# Substitutions in a minibinder against a DUF968 domain-containing protein

Our target was a DUF968 domain-containing protein: MSKTKEEKKHLERVASLGCIVCRNSGRYDIPAEVHHIRNGAGIGRRNSHFETIPLCPAHHRTGGVGIAFHAAPRTFESIYGTERELLKQVQEILSS

Our starting binder had this sequence: QPHYEPDPNDPLYQAMVAELEPAYREYMLKHKGSEEAYEKFVQAMNRIKVKYHKKGLGVEVKQ

Predicted complex (target, then binder):
């Protein structure tokens, strides 16, 4: 199904926060891509536009093992926090 | 997609992660977004990964 107006607005708000991993290290407004929470999130919630976190290209895809989520998700989560922990942080920022 | 993540119960994997986390804390958190600190963090990560590859963790590192 295509995105609703509300979903588009939410994704724009998520991206506008900048990379959540960079924010946690005090680097604000680092340009981010939208990452949809992946496996381990419960079957009925996969790929929800409301379950998204902002990650810069390095932390999302290009930074290699120990930096990028898609290179080594378990290693990423051990260092930076789980997808669910980061999602909670994003949702708290957006709902404040 | 990840292809070669070690078993999380592997003691070598646990030891590698125990070194990676402080490397992150020292360079990224203490230096507050410095590009130089990011590069030093990447270098430290690569050295740690090579160390554990040599110990047999099963992660291939190519130069």
């Amino acid at each position: 199904m295509s995105k609703t107006k509300e979903e588009k607005k939410h994704l724009e708000r998520v991206a506008s926060l900048g990379c959540i991993v960079c924010r946690n290290s005090g680097r604000y407004d680092i340009p981010a891509e939208v990452h949809h929470i992946r496996n381990g999130a419960g079957i009925g919630r996969r790929n929800s536009h409301f379950e998204t976190i902002p990650l810069c290209p390095a932390h999302h895809r290009t930074g290699g093992v120990g930096i990028a989520f898609h290179a080594a998700p378990r290693t990423f989560e051990s260092i930076y926090g789980t997808e669910r922990e980061l999602l909670k942080q994003v949702q708290e920022i957006l709902s404040s | 997609q990840p292809h070669y993540e070690p078993d999380p119960n592997d003691p070598l994997y646990q030891a590698m992660v125990a070194e990676l986390e402080p490397a992150y804390r020292e360079y990224m958190l203490k230096h507050k977004g410095s590009e130089e600190a990011y590069e030093k963090f990447v270098q430290a990560m690569n050295r740690i990964k090579v160390k554990y590859h040599k110990k047999g963790l099963g992660v291939e590192v190519k130069q």

Every structure and binding outcome I describe was predicted by computation, and none was measured.

## Lys32→Pro

Lys32→Pro, applied to the starting binder, yielded about the same predicted binding. The starting design had no reliable placement on the target, so I had no old contacts to compare. The proline sat in a binder loop and only grazed the target's Ser25 and Gly26. The parent sequence, by which I mean the best design so far, stayed as it was.

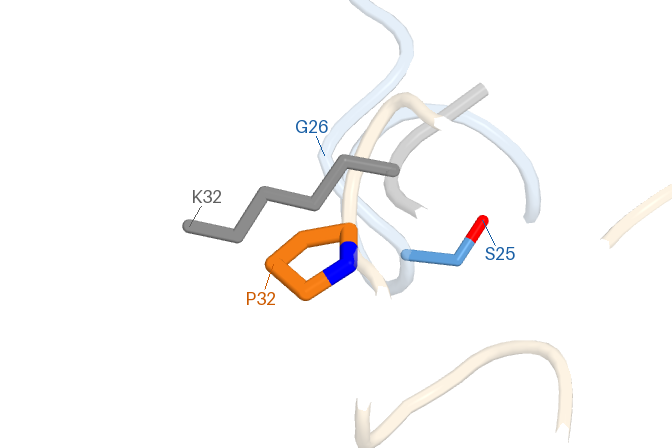
Lys32→Pro near target Ser25 and Gly26, with the old side chain gray, the new one orange and the target's residues blue. These views use one predicted model apiece and draw its polar contacts as dashes; only those that persist from model to model count as bonds in the text.

## Gly33→Gln

Swapping in Gly33→Gln, next door in that loop, left a weaker predicted binder. Glycine allows backbone shapes that other residues resist, so glutamine may have strained the loop. Neither version docked convincingly, though, so no contacts backed that idea.

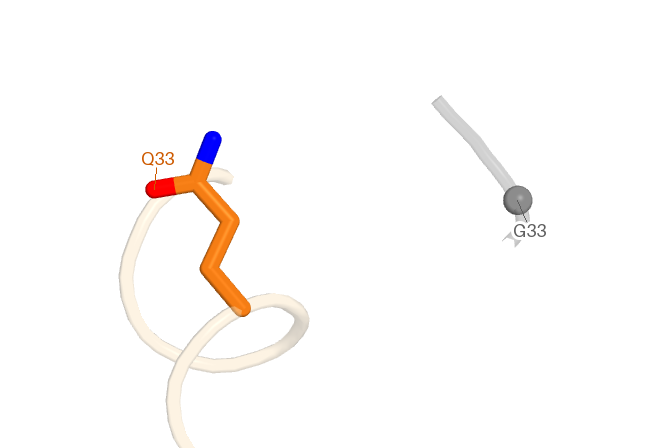
Gly33→Gln, with the old binder laid onto the new pose and no target residue near enough to draw.

## Glu5→Thr

If I had to sum up the prediction for Glu5→Thr in a word, it would be worse. The substitution removed a negative charge from the binder's N-terminal loop. With the placement uncertain before and after, the contacts offered no explanation.

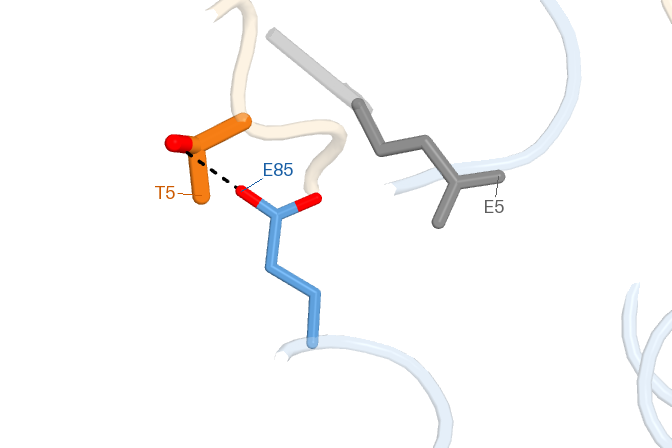
Glu5→Thr with target Glu85, the old binder laid onto the new pose.

## Gln1→Glu and Asp7→Met

Gln1→Glu and Asp7→Met together yielded a looser predicted binder. In that same loop, one added an acid at the tip and the other replaced an acid with a hydrophobic side chain. This mutant found no dependable pose either, and I could not separate their effects.

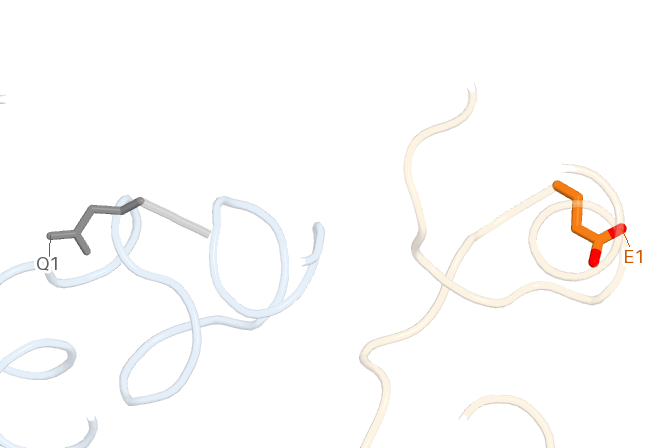
Gln1→Glu, with the old binder overlaid on the new pose and no target residue close enough to show.

## Tyr24→His

Putting in Tyr24→His weakened the expected binding. Here a large aromatic side chain on the binder's first helix became a smaller, more polar ring. That may have cost useful packing surface, but neither structure was certain enough to say.

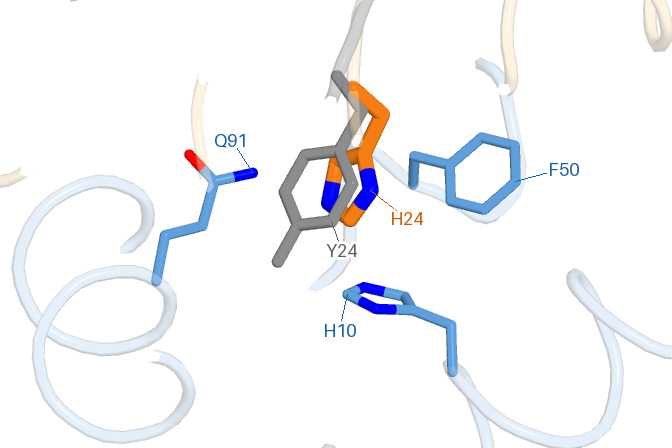
Tyr24→His with target His10, Phe50 and Gln91, the old binder laid onto the new pose.

## Tyr24→Val and Val42→Leu

For Tyr24→Val with Val42→Leu, the predicted verdict was again worse. The first helix lost its ring at position 24, the second gained a little bulk, and the docking remained unresolved. Both mutants lacking Tyr24 had fallen behind, which suggested that the tyrosine mattered, although Leu42 could have contributed here.

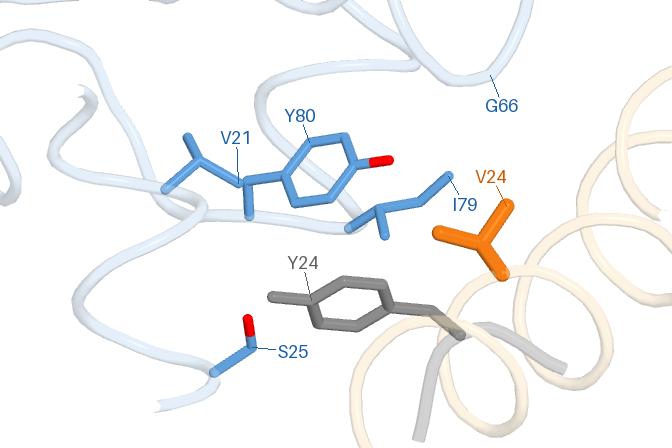
Tyr24→Val with target Val21, Ser25, Gly66, Ile79 and Tyr80.

## Glu21→Lys

Glu21→Lys, applied to the still unchanged parent sequence, yielded a far tighter predicted binder. We now had a credible pose, with Lys21 on the first helix resting against the target's Ser78.

Why so large an effect? Lysine offers a longer hydrocarbon stem for packing, and its positive charge may have suited a target helix that also carried Glu77. That was only my inference, since no salt bridge appeared and the Ser78 contact alone hardly explained the gain. Lys21 was carried forward.

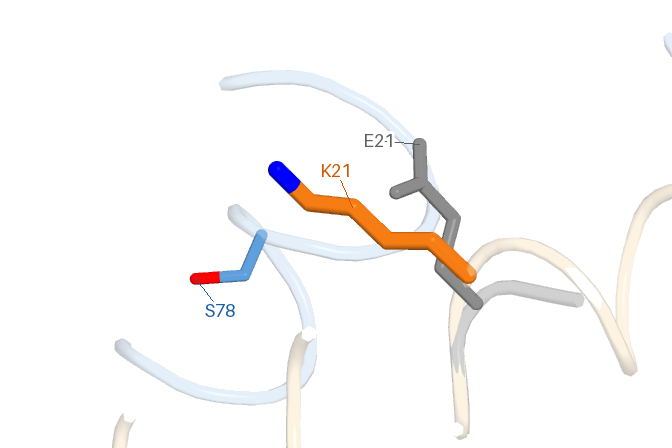
Glu21→Lys beside target Ser78.

## Leu20→Met and Pro22→Ala

Swapping in Leu20→Met and Pro22→Ala, both on the first helix, left a stronger predicted binder. Leu20 had leaned on the target's Ile79, and the longer, more flexible methionine kept that contact while reaching Gly66. Position 22 made no lasting target contact either way, but alanine suits a helix much better than proline and may have steadied it.

The binder's N-terminal loop shifted too. Its Tyr4 settled against target Val65 and Ala72 and formed a backbone-to-backbone hydrogen bond with Ala71. Meanwhile, binder His3 stopped packing against target Ala71, and binder Glu5 left Ala72 and Pro73. I could credit neither substitution alone, and both entered the parent sequence.

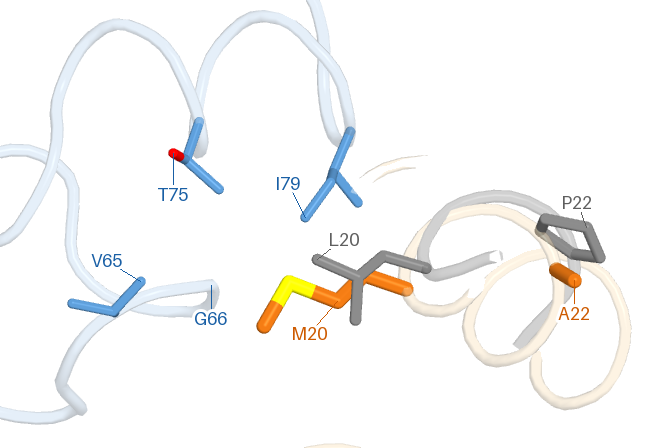
Leu20→Met and Pro22→Ala with target Val65, Gly66, Thr75 and Ile79.

## Tyr4→Trp and Met20→Trp

My summary of the prediction for Tyr4→Trp with Met20→Trp was much worse. Trp20 touched more of the target than methionine had, adding Val65 and Thr75 to Gly66 and Ile79. Trp4, however, kept only Val65, losing the tyrosine's packing against Ala72 and its backbone bond to Ala71.

Farther along the binder, Tyr27 and Met28 let go of target Ser25 and Asn24, respectively, although binder Lys32 gained a hydrogen bond to the Asn24 backbone. Perhaps the bulky rings kept the binder from seating properly. Notice that wider contact at one position did not mean a better interface. The mutant was set aside.

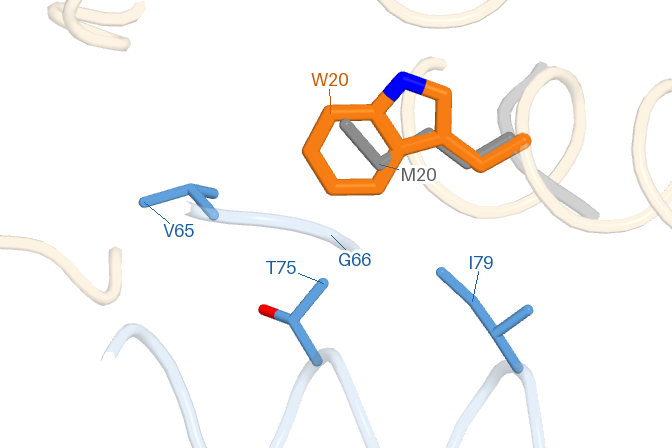
Met20→Trp with target Val65, Gly66, Thr75 and Ile79.

## Tyr38→Lys

Tyr38→Lys, on the second helix, yielded tighter computed binding. The tyrosine had lain against the target's Arg27, whereas the lysine made no consistent target contact, so the benefit seemed indirect.

Binder Leu29 now met target Ser25, the backbone of binder Gly33 hydrogen-bonded to Arg27, and binder Tyr13 bonded to the backbone of target Thr75. In exchange, binder Tyr27 lost its hold on Ser25, and Met28 came off target Asn24. Removing the ring may have freed Arg27 to engage the loop between the binder's helices. Lys38 joined the parent sequence.

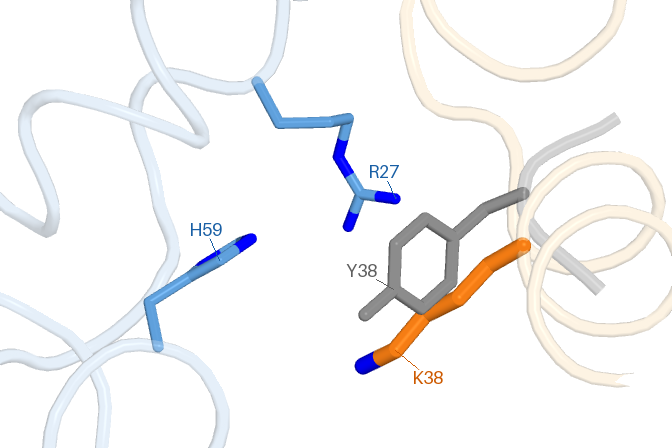
Tyr38→Lys with target Arg27 and His59.

## Glu35→Ile

Swapping in Glu35→Ile left a binder predicted to be about equally good. Glu35, on the second helix, had formed a salt bridge with target Arg27, which the uncharged isoleucine merely brushed. Exposed salt bridges compete with water, and this one apparently contributed little. The parent sequence kept its glutamate.

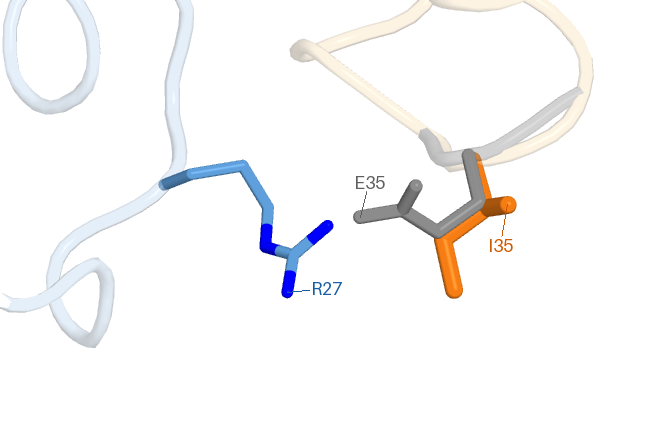
Glu35→Ile beside target Arg27.

## Lys62→Pro

In a word, the prediction for Lys62→Pro was neutral. This position lay in the binder's C-terminal tail, where neither residue held on to the target. That probably explained why losing a charge and stiffening the backbone mattered so little. The substitution was not kept.

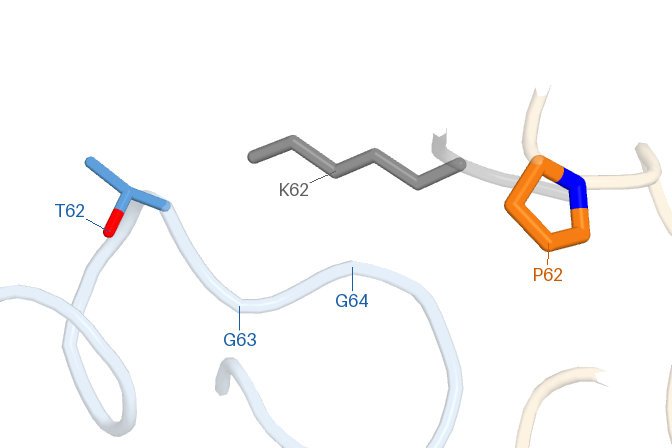
Lys62→Pro with target Thr62, Gly63 and Gly64.

## Leu29→Glu and Lys32→Gly

Leu29→Glu and Lys32→Gly, applied together, yielded a looser modelled binder. Leu29, late in the first helix, had rested on target Ser25, and glutamate gave up that contact. Lys32 had only skimmed target Ser25, Gly26 and Arg27, and glycine skimmed just Ser25.

Binder Tyr27 and Met28 moved onto Ser25, but there were losses elsewhere: binder His3 left target Pro73, binder Phe41 left target Ile67, and binder Tyr13 lost its bond to the Thr75 backbone. I suspected the exchange of a packing leucine for a charge, though a floppier loop could also have been responsible. Neither substitution was retained.

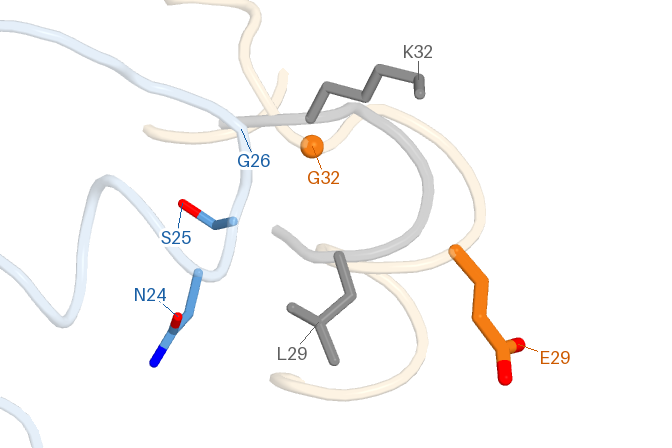
Leu29→Glu and Lys32→Gly with target Asn24, Ser25 and Gly26.

## Glu5→Ala and Val59→Met

Introducing Glu5→Ala and Val59→Met left predicted binding about where it was. Alanine reduced Glu5's salt bridge with target Arg74 to a glancing touch. In the binder's tail, methionine lost the contact that Val59 had made with target Val65. Hydrogen bonds from binder His3 and Tyr13 to the backbones of target His70 and Thr75 also disappeared. The contacts did not explain why all this cost so little, and the parent sequence stood.

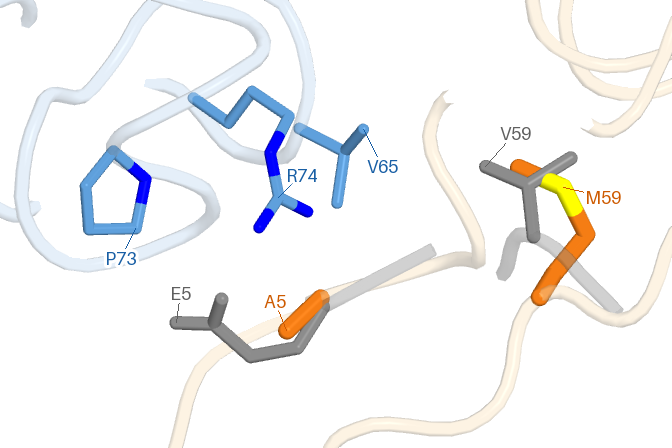
Glu5→Ala and Val59→Met with target Val65, Pro73 and Arg74.

## Gly33→Ala

The short verdict on Gly33→Ala was far worse predicted binding. Glycine's backbone had hydrogen-bonded to target Arg27 and to the backbone of Ser25, and alanine kept only the Arg27 bond. Well away from that loop, binder Tyr4 lost its contacts with target Val65, Ala71 and Ala72. Binder Glu5 instead lay against Ala72 and Pro73 and bonded to the Arg74 backbone.

How could a methyl group do so much? My reading was that the loop needed a shape favored by glycine, and that disturbing it shifted the whole binder. That also fitted the earlier result with glutamine. Gly33 stayed.

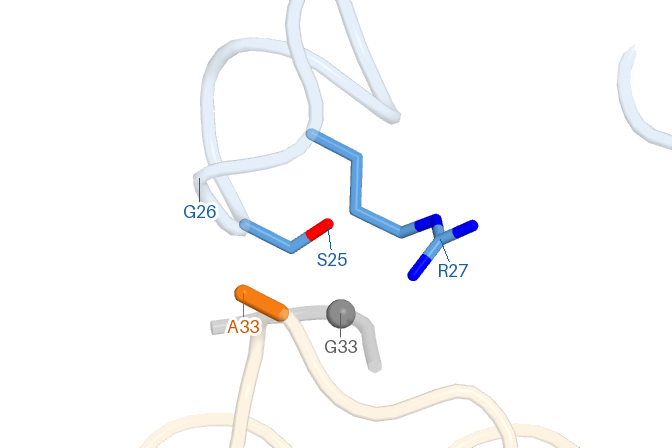
Gly33→Ala with target Ser25, Gly26 and Arg27.

## Glu5→Arg

Glu5→Arg yielded a binder predicted to be roughly equivalent to the parent sequence. Reversing the charge removed the salt bridge to target Arg74, and the new arginine found no stable partner. The backbone of binder Pro6 also lost its hydrogen bond to Arg74, as did binder Tyr13 to the Thr75 backbone. As with the alanine mutant, the salt bridge looked dispensable. The parent sequence was unchanged.

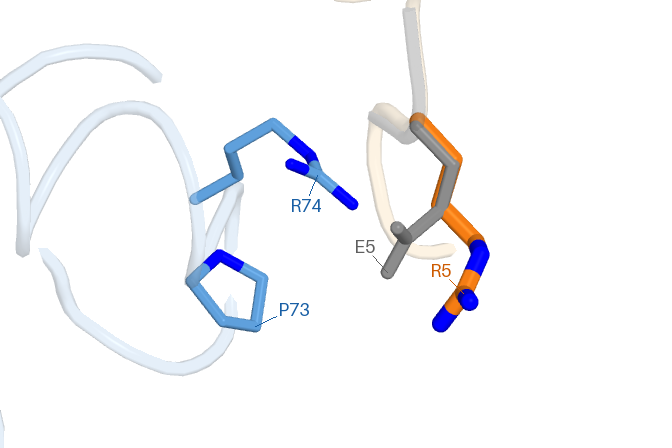
Glu5→Arg with target Pro73 and Arg74.

## The resulting design: Leu20→Met, Glu21→Lys, Pro22→Ala and Tyr38→Lys

The best design carried these four substitutions. It had a confidently modelled interface and was predicted to bind far better than the start.

Its sequence was: QPHYEPDPNDPLYQAMVAEMKAAYREYMLKHKGSEEAKEKFVQAMNRIKVKYHKKGLGVEVKQ

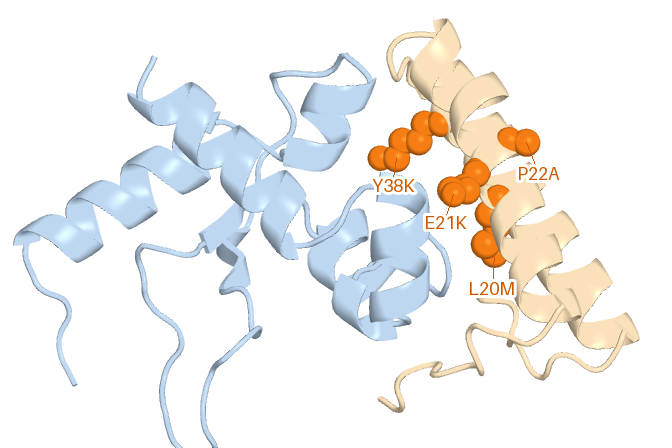
The whole final complex, with the target pale blue, the binder pale orange and the side chains that differ from the start as orange spheres.

So what did this target want? At the center, the predictions favored hydrophobic packing. On the binder's first helix, a flexible Met20 spanned target Gly66 and Ile79, and an aromatic Tyr24 covered Ile79 and Tyr80. Lysine was strongly preferred to glutamate at binder position 21, where it ended up against Ile79. From the second helix, Phe41, Met45 and Lys49 met target Ile67, Gly66 and Val65, respectively, though no mutant tested them.

At the edges, the predictions favored hydrogen bonds involving the backbone. Binder Gly33 bonded to target Ser25 and Arg27, with Leu29 packing nearby and lysine preferred to tyrosine at position 38. Binder Tyr4 paired with the backbone of target Ala71 while lying against Val65 and Ala72, and both mutants that lost that pairing fared far worse. The salt bridges from binder Glu5 and Glu35 seemed optional.

The predictions argued against replacing the binder's Gly33 or shrinking its Tyr24. Less certainly, because those substitutions came in pairs, they also favored avoiding proline at 22, tryptophans at 4 and 20, and an acid at 29 alongside glycine at 32.